User: The target is the phage tail tube protein GTA-gp10 from Thalassobaculum, possibly just one domain of it: MTTKKATAPKTTPAAGHPLTLNGETVMLVPTARAMMDISQAFGGLVPAIQRVQAFDVNAVGGIIHIALGRPRTNAKMVEKTVAEVCAGDLTEATVAAAGYLSDAMSGKSEAQKPAA
The starting design is a 94-residue minibinder: SSIKLKIAITDVIVAMYERMKAGKEFDEELWKKIKKKMKKFGVPDEIIKEFRKTLERILKENPGIDFNDLKDLKKLMEELMKFVEEVEKEEANN

Predicted complex (target, then binder):
């Protein structure tokens, strides 16, 4: 089969993991606040990514909720994000959450802080 | 630490998914990205070589893997986690 010769736009914005929620593209960009909130909610970033590796939809939705800066004062707010993720492309959301956490745990954080 | 290898493998699956969505082949350019990602997590070159052999075997044995299918991604993740377990056993024996 012949590959197409043309056309992909090559330029993308800097860092972030896009996904589609409710027909709109949103962007997951790592921030210190989001990482702190995820760590608090999951007992650390390692437990969080391990649940994503197990394809736990509640973890995926919870991570996306926090990454989007959505309010967490009521558990139903988080449940709404989980439902939006389940109603959309769950594979895309799972991959986005996984990449989001992996980026946060890679050399970006290490570059900001000397190793102990 | 096996946790760094687990994170690296997750990052590899993300890279493969993104390449498939871009309509690009799994080629030497992808392998350069994979190697760079694994080195960033401190994975030794010997382990990266073994990982490449394992991944190439899995893909040959499963030519119909659909990266848009969550069941297929989960199966791939499970197969790659077996690789992590083998590395852990070798490190415990050394």
């Amino acid at each position: 089969m012949t590959t197409k010769k043309a056309t992909a736009p090559k330029t993308t914005p800097a860092a972030g993991h896009p996904l589609t929620l409710n027909g709109e593209t949103v962007m997951l960009v790592p921030t210190a606040r989001a990482m702190m909130d995820i760590s608090q909610a999951f007992g650390g970033l390692v437990p969080a990514i391990q649940r994503v590796q197990a394809f736990d939809v509640n973890a995926v939705g919870g991570i996306i909720h926090i990454a989007l800066g959505r309010p967490r004062t009521n558990a139903k707010m988080v449940e709404k994000t989980v439902a939006e993720v389940c109603a959309g492309d769950l594979t895309e959301a799972t991959v986005a959450a996984a990449g989001y956490l992996s980026d946060a745990m890679s050399g970006k954080s290490e570059a900001q802080k000397p190793a102990a | 630490s096996s946790i760094k290898l687990k994170i690296a493998i997750t990052d590899v699956i993300v890279a493969m998914y993104e390449r498939m969505k871009a309509g690009k082949e799994f080629d030497e350019e992808l392998w350069k990205k994979i190697k760079k990602k694994m080195k960033k997590f401190g994975v030794p070159d010997e382990i990266i070589k073994e990982f490449r052999k394992t991944l190439e075997r899995i893909l040959k044995e499963n030519p119909g893997i659909d990266f848009n299918d969550l069941k297929d991604l989960k199966k791939l993740m499970e197969e790659l986690m077996k690789f992590v377990e083998e590395v852990e056993k070798e490190e415990a024996n050394n």
Where do they meet?

Reply: The target site is mostly helical, taking in residues from V46 to V57 and from D89 to S106. Binder helix 1 lies against target I49, Q53, V95, A98 and S102, helix 2 reaches target S106, and helix 4 covers target F55, L90 and T91. All structures and binding outcomes here are computed predictions, not experimental measurements.

User: Each candidate builds on the incumbent, the best design so far, and is compared with it. What does the binder make of T to H at position 10 plus L to H at position 70?

Reply: Predicted binding is far weaker. Binder T10 hydrogen-bonds to target Q53 and touches A98, while binder L70 nestles among target F55, L90, T91 and T94. Polar histidine rings may fit these spaces poorly, but the candidate cannot be placed reliably, and neither mutation can be singled out.

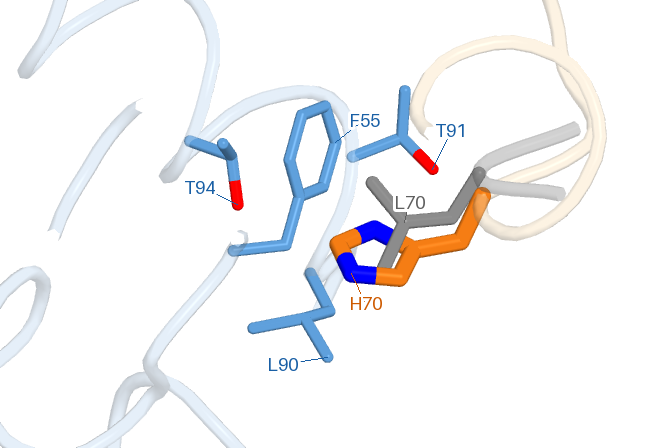
L to H at binder position 70, with the old side chain gray, the new one orange, and target F55, L90, T91 and T94 blue. Throughout, dashed lines are the polar contacts of just the one model drawn; some don't hold up in repeat predictions, and the text doesn't count them.

User: What about K to R at position 35?

Reply: It is predicted to be harmless, with no real gain, so the incumbent stays. This helix 2 position keeps its positive charge, and neither side chain holds a contact with the target.

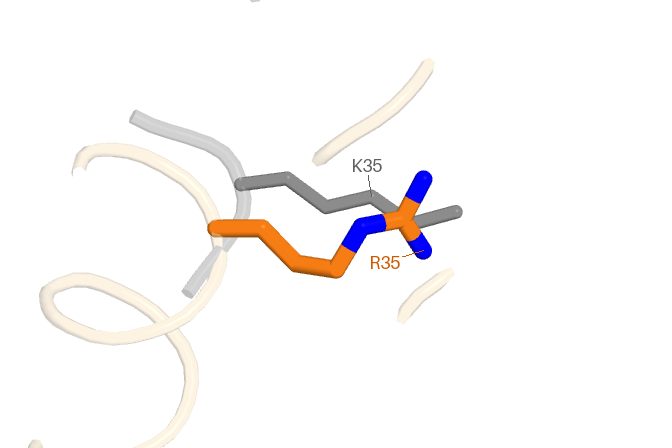
K to R at binder position 35, with no target residue near enough to show.

User: And D to E at position 11?

Reply: Predicted affinity falls sharply. On binder helix 1, D11 rests against target S102 and hydrogen-bonds to it, close to the similarly charged target D103. Glutamate yields no dependable bound structure. It keeps the negative charge on a longer side chain, which may not fit here.

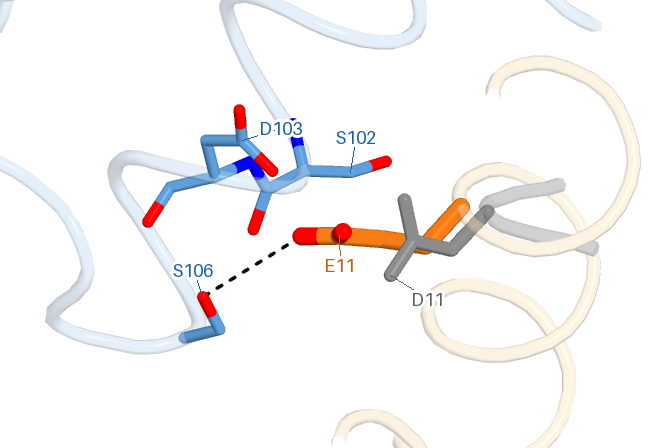
D to E at binder position 11, beside target S102, D103 and S106.

User: How does D to Y at position 11 fare?

Reply: It is predicted to be very harmful too, and the binder's placement is uncertain. Tyrosine removes the charge near target D103 but adds a large ring. Together with glutamate, it suggests that room beside target S102 is limited.

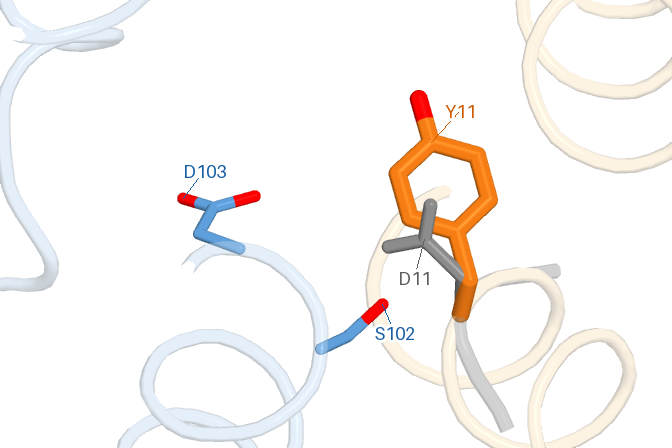
D to Y at binder position 11, beside target S102 and D103.

User: What happens with K to T at position 40?

Reply: Predicted binding is weaker. K40 on binder helix 2 leans on target S106, whereas threonine has no lasting target contact, perhaps because it is too short. Binder D11 also stops packing against target S102, although binder Y17 gains contact with target T91.

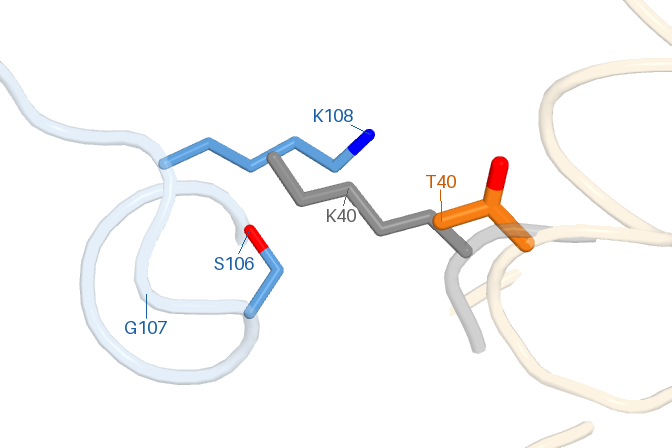
K to T at binder position 40, near target S106, G107 and K108.

User: And L to A at position 70?

Reply: This mutation is predicted to impair binding. Alanine on binder helix 4 still touches target F55 and keeps the backbone hydrogen bond to target T91, but gives up the packing against L90, T91 and T94. Binder N68 also loses its backbone hydrogen bond to target T91, and binder M77 parts from target F55. A methyl group probably leaves this largely nonpolar patch underfilled.

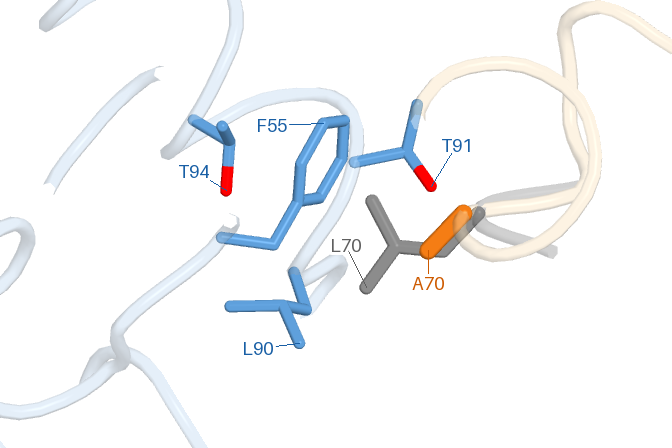
L to A at binder position 70, among target F55, L90, T91 and T94.

User: What does K to M at position 40 do?

Reply: Predicted affinity falls. The bound arrangement is too uncertain to say whether the contact with target S106 survives. Methionine has much of lysine's reach, so length alone seems insufficient. Both replacements remove a positive charge, which may matter.

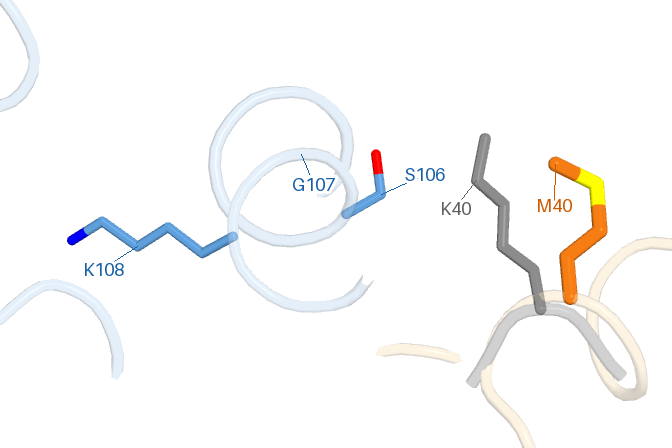
K to M at binder position 40, near target S106, G107 and K108.

User: How about Y to S at position 17 together with K to V at position 74?

Reply: The pair is predicted to impair binding severely, leaving the starting design as the incumbent. Y17 on binder helix 1 covers target V95, and K74 on binder helix 4 lies against target F55. Shorter side chains could sacrifice that packing, but no trustworthy complex emerges, and their effects cannot be separated.

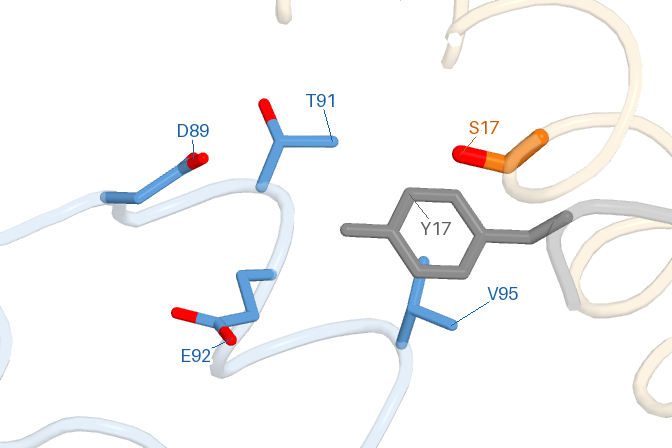
Y to S at binder position 17, near target D89, T91, E92 and V95.

User: And K to E at position 6?

Reply: Predicted binding is stronger, and this candidate becomes the incumbent. K6 on binder helix 1 has a backbone hydrogen bond with target Q53, whereas glutamate hydrogen-bonds to target Q50. A carboxylate is a good acceptor for a glutamine amide, which may explain the gain, even though binder I7 loses contact with target I49.

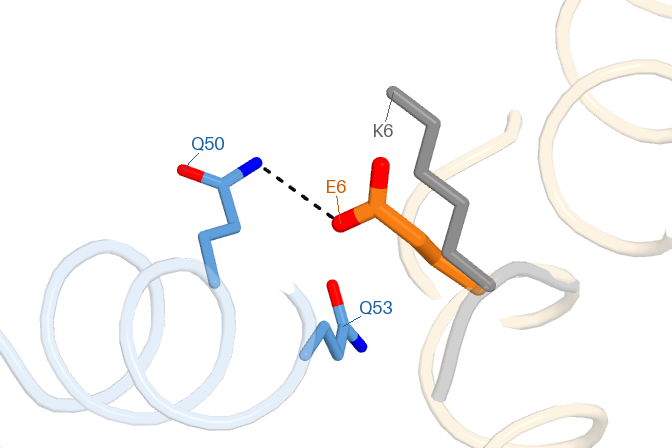
K to E at binder position 6, beside target Q50 and Q53.

User: With E6 carried forward, what about V to F at position 14 plus F to I at position 41?

Reply: Predicted affinity falls steeply, with no reliable placement of the binder. V14 on binder helix 1 fits against target V95, A98 and G99, where the helices may be too close for a phenyl ring. F41 on binder helix 2 meets target S106, which isoleucine might not reach. Either mutation, or both, could be responsible.

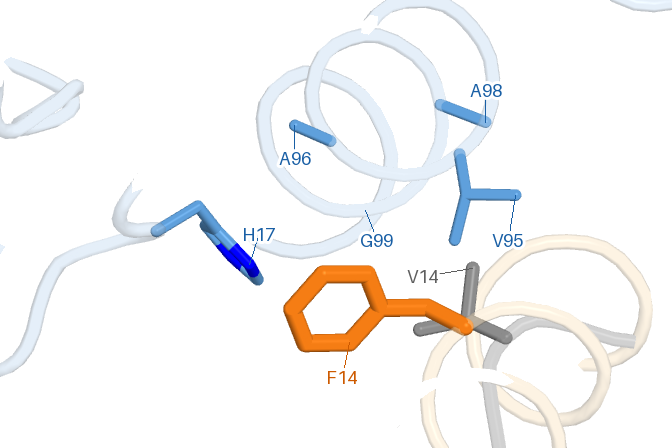
V to F at binder position 14, with target H17, V95, A96, A98 and G99.

User: What comes of L to F at position 70?

Reply: It is predicted to improve binding greatly, so F70 joins E6 in the incumbent. Like leucine, phenylalanine sits against target F55 and L90 and makes the backbone hydrogen bond to target T91, though it no longer packs against T91. It gains no new partner, so the contacts alone do not explain the result. A broad aromatic ring may simply match target F55 and L90 better.

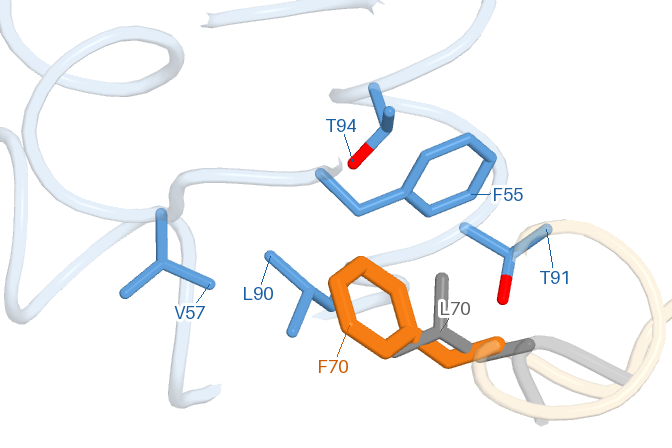
L to F at binder position 70, among target F55, V57, L90, T91 and T94.

User: And M to L at position 81?

Reply: Predicted binding is about the same, and the incumbent keeps methionine. Both side chains reach from binder helix 4 to target Q53, so either medium-sized nonpolar residue appears adequate.

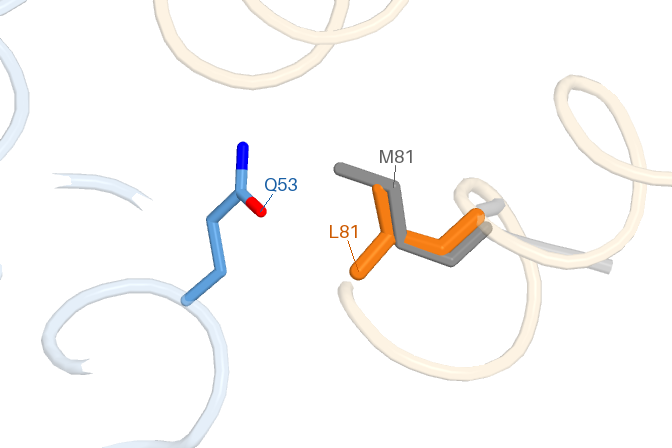
M to L at binder position 81, beside target Q53.

User: What about M to W at position 77?

Reply: That is predicted to be very harmful. Tryptophan on binder helix 4 retains methionine's contacts with target Q53 and F55 and adds A98, while binder F70 now packs against target T91. However, binder N68 loses its backbone hydrogen bond to target T91, and binder L73 comes away from target F55. The rigid indole probably displaces its neighbours, costing more than the added packing brings.

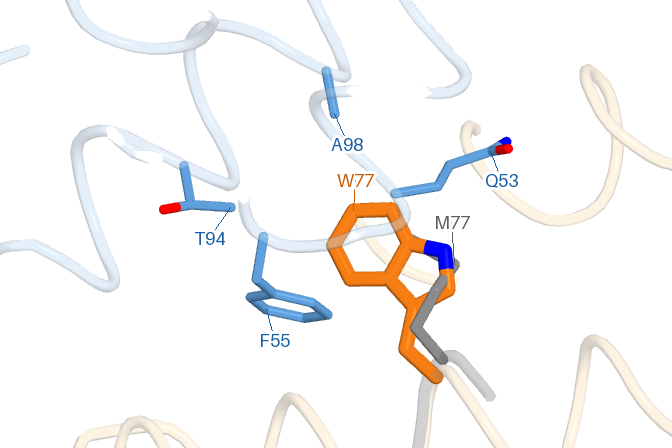
M to W at binder position 77, among target Q53, F55, T94 and A98.

User: How does K to S at position 36 compare?

Reply: Predicted affinity is essentially unchanged, and the mutation is not kept. Neither residue at this helix 2 position engages the target consistently.

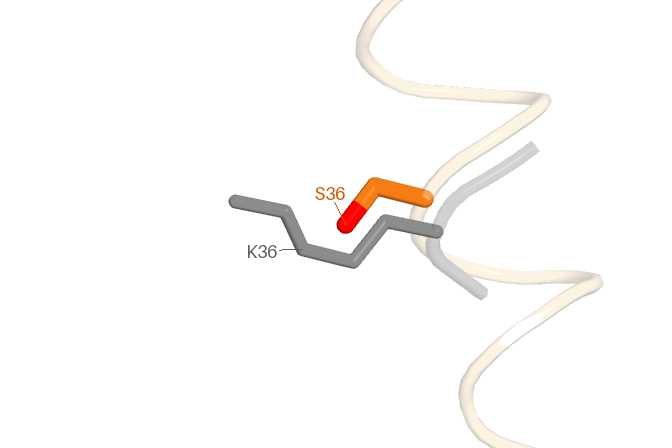
K to S at binder position 36, with no target residue close enough to draw.

User: And F to L at position 70 combined with L to I at position 73?

Reply: Predicted binding is much weaker. Binder L70 keeps the contacts of phenylalanine and adds packing against target T91 and T94. Further along helix 4, binder I73 touches target F55 and T91 just as leucine does, so no lost contact accounts for the drop. Giving up the aromatic ring is a likely cause, given its earlier effect, but isoleucine's branching near the backbone may contribute.

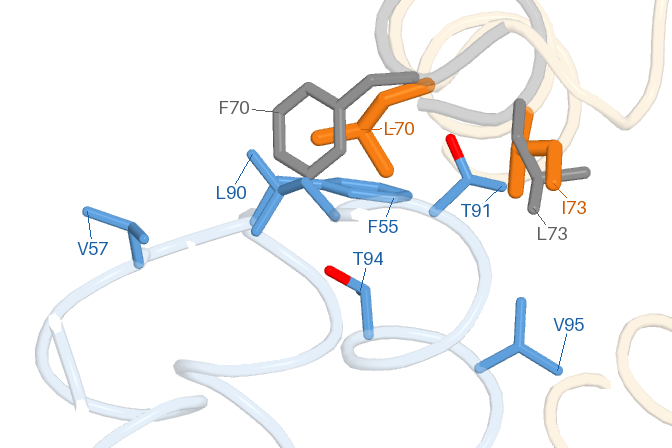
F to L at binder position 70 and L to I at position 73, with target F55, V57, L90, T91, T94 and V95.

User: What does D to L at position 69 do?

Reply: It is predicted to impair binding greatly. Both residues only graze target T91 from the binder loop before helix 4, so the contacts offer no explanation. Aspartate often caps the start of a helix, and losing such a cap could unsettle binder N68 and F70, but that is conjecture.

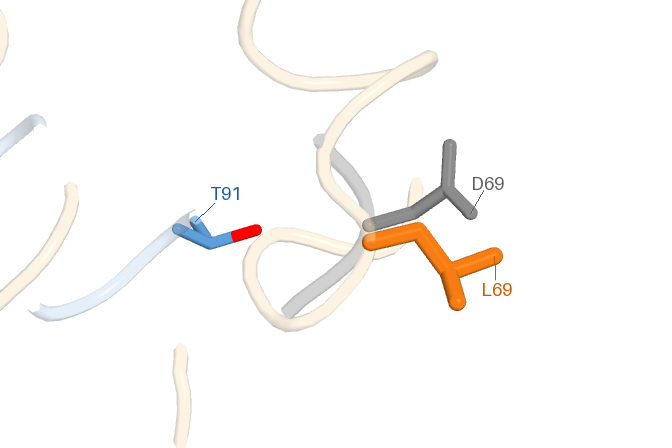
D to L at binder position 69, near target T91.

User: How about D to S at position 11 with E to Q at position 78?

Reply: Predicted affinity rises, and both mutations enter the incumbent. Binder S11 only brushes target S102, giving up aspartate's hydrogen bond, but it removes the negative charge near target D103 without adding bulk. Position 78 on binder helix 4 has no persistent target contact before or after. Relief of repulsion by a small residue is plausible, though neither mutation is tested alone.

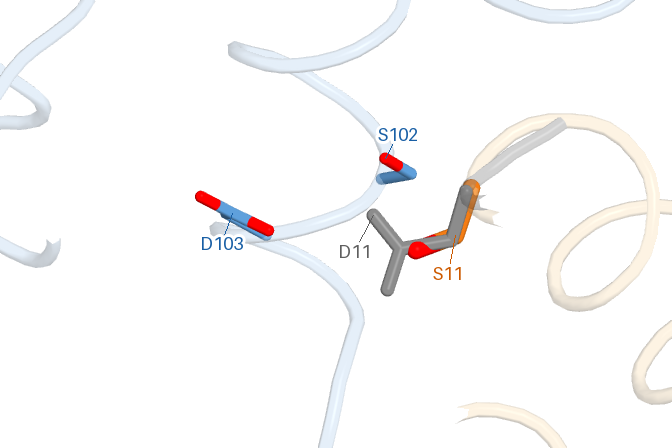
D to S at binder position 11, beside target S102 and D103.

User: Which design is best overall?

Reply: It is this latest incumbent: SSIKLEIAITSVIVAMYERMKAGKEFDEELWKKIKKKMKKFGVPDEIIKEFRKTLERILKENPGIDFNDFKDLKKLMQELMKFVEEVEKEEANN
It carries K to E at position 6, D to S at position 11, L to F at position 70 and E to Q at position 78. Its predicted binding is far stronger than the starting design's, and its interface is modelled with confidence.

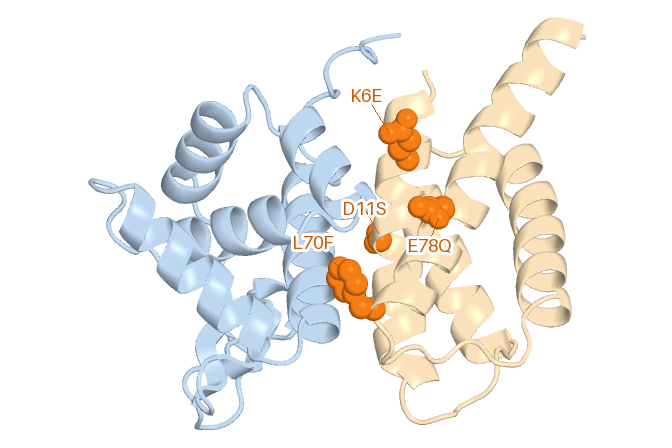
The whole final complex, with the target pale blue, the binder pale orange and the side chains that differ from the start as orange spheres.

User: What does this target want from a binder?

Reply: The predictions favor close, largely nonpolar packing around target F55 and L90. Phenylalanine is the best residue tried at binder position 70, with binder L73, K74 and a flexible M77 also surrounding target F55. Binder N68 and F70 hold target T91 through backbone hydrogen bonds, and either methionine or leucine at binder position 81 suits target Q53.

Along binder helix 1, I3, I7, V14 and Y17 supply packing, while E6 and T10 hydrogen-bond to target Q50 and Q53, respectively. Beside target S102 and D103, the predictions favor a small, neutral residue at binder position 11, at least alongside binder Q78.

They disfavor larger side chains at binder position 11, tryptophan at 77 and alanine at 70. They also favor keeping binder D69 and K40, although neither has a firm target contact in the final complex, so a residue with little contact is not automatically free to change.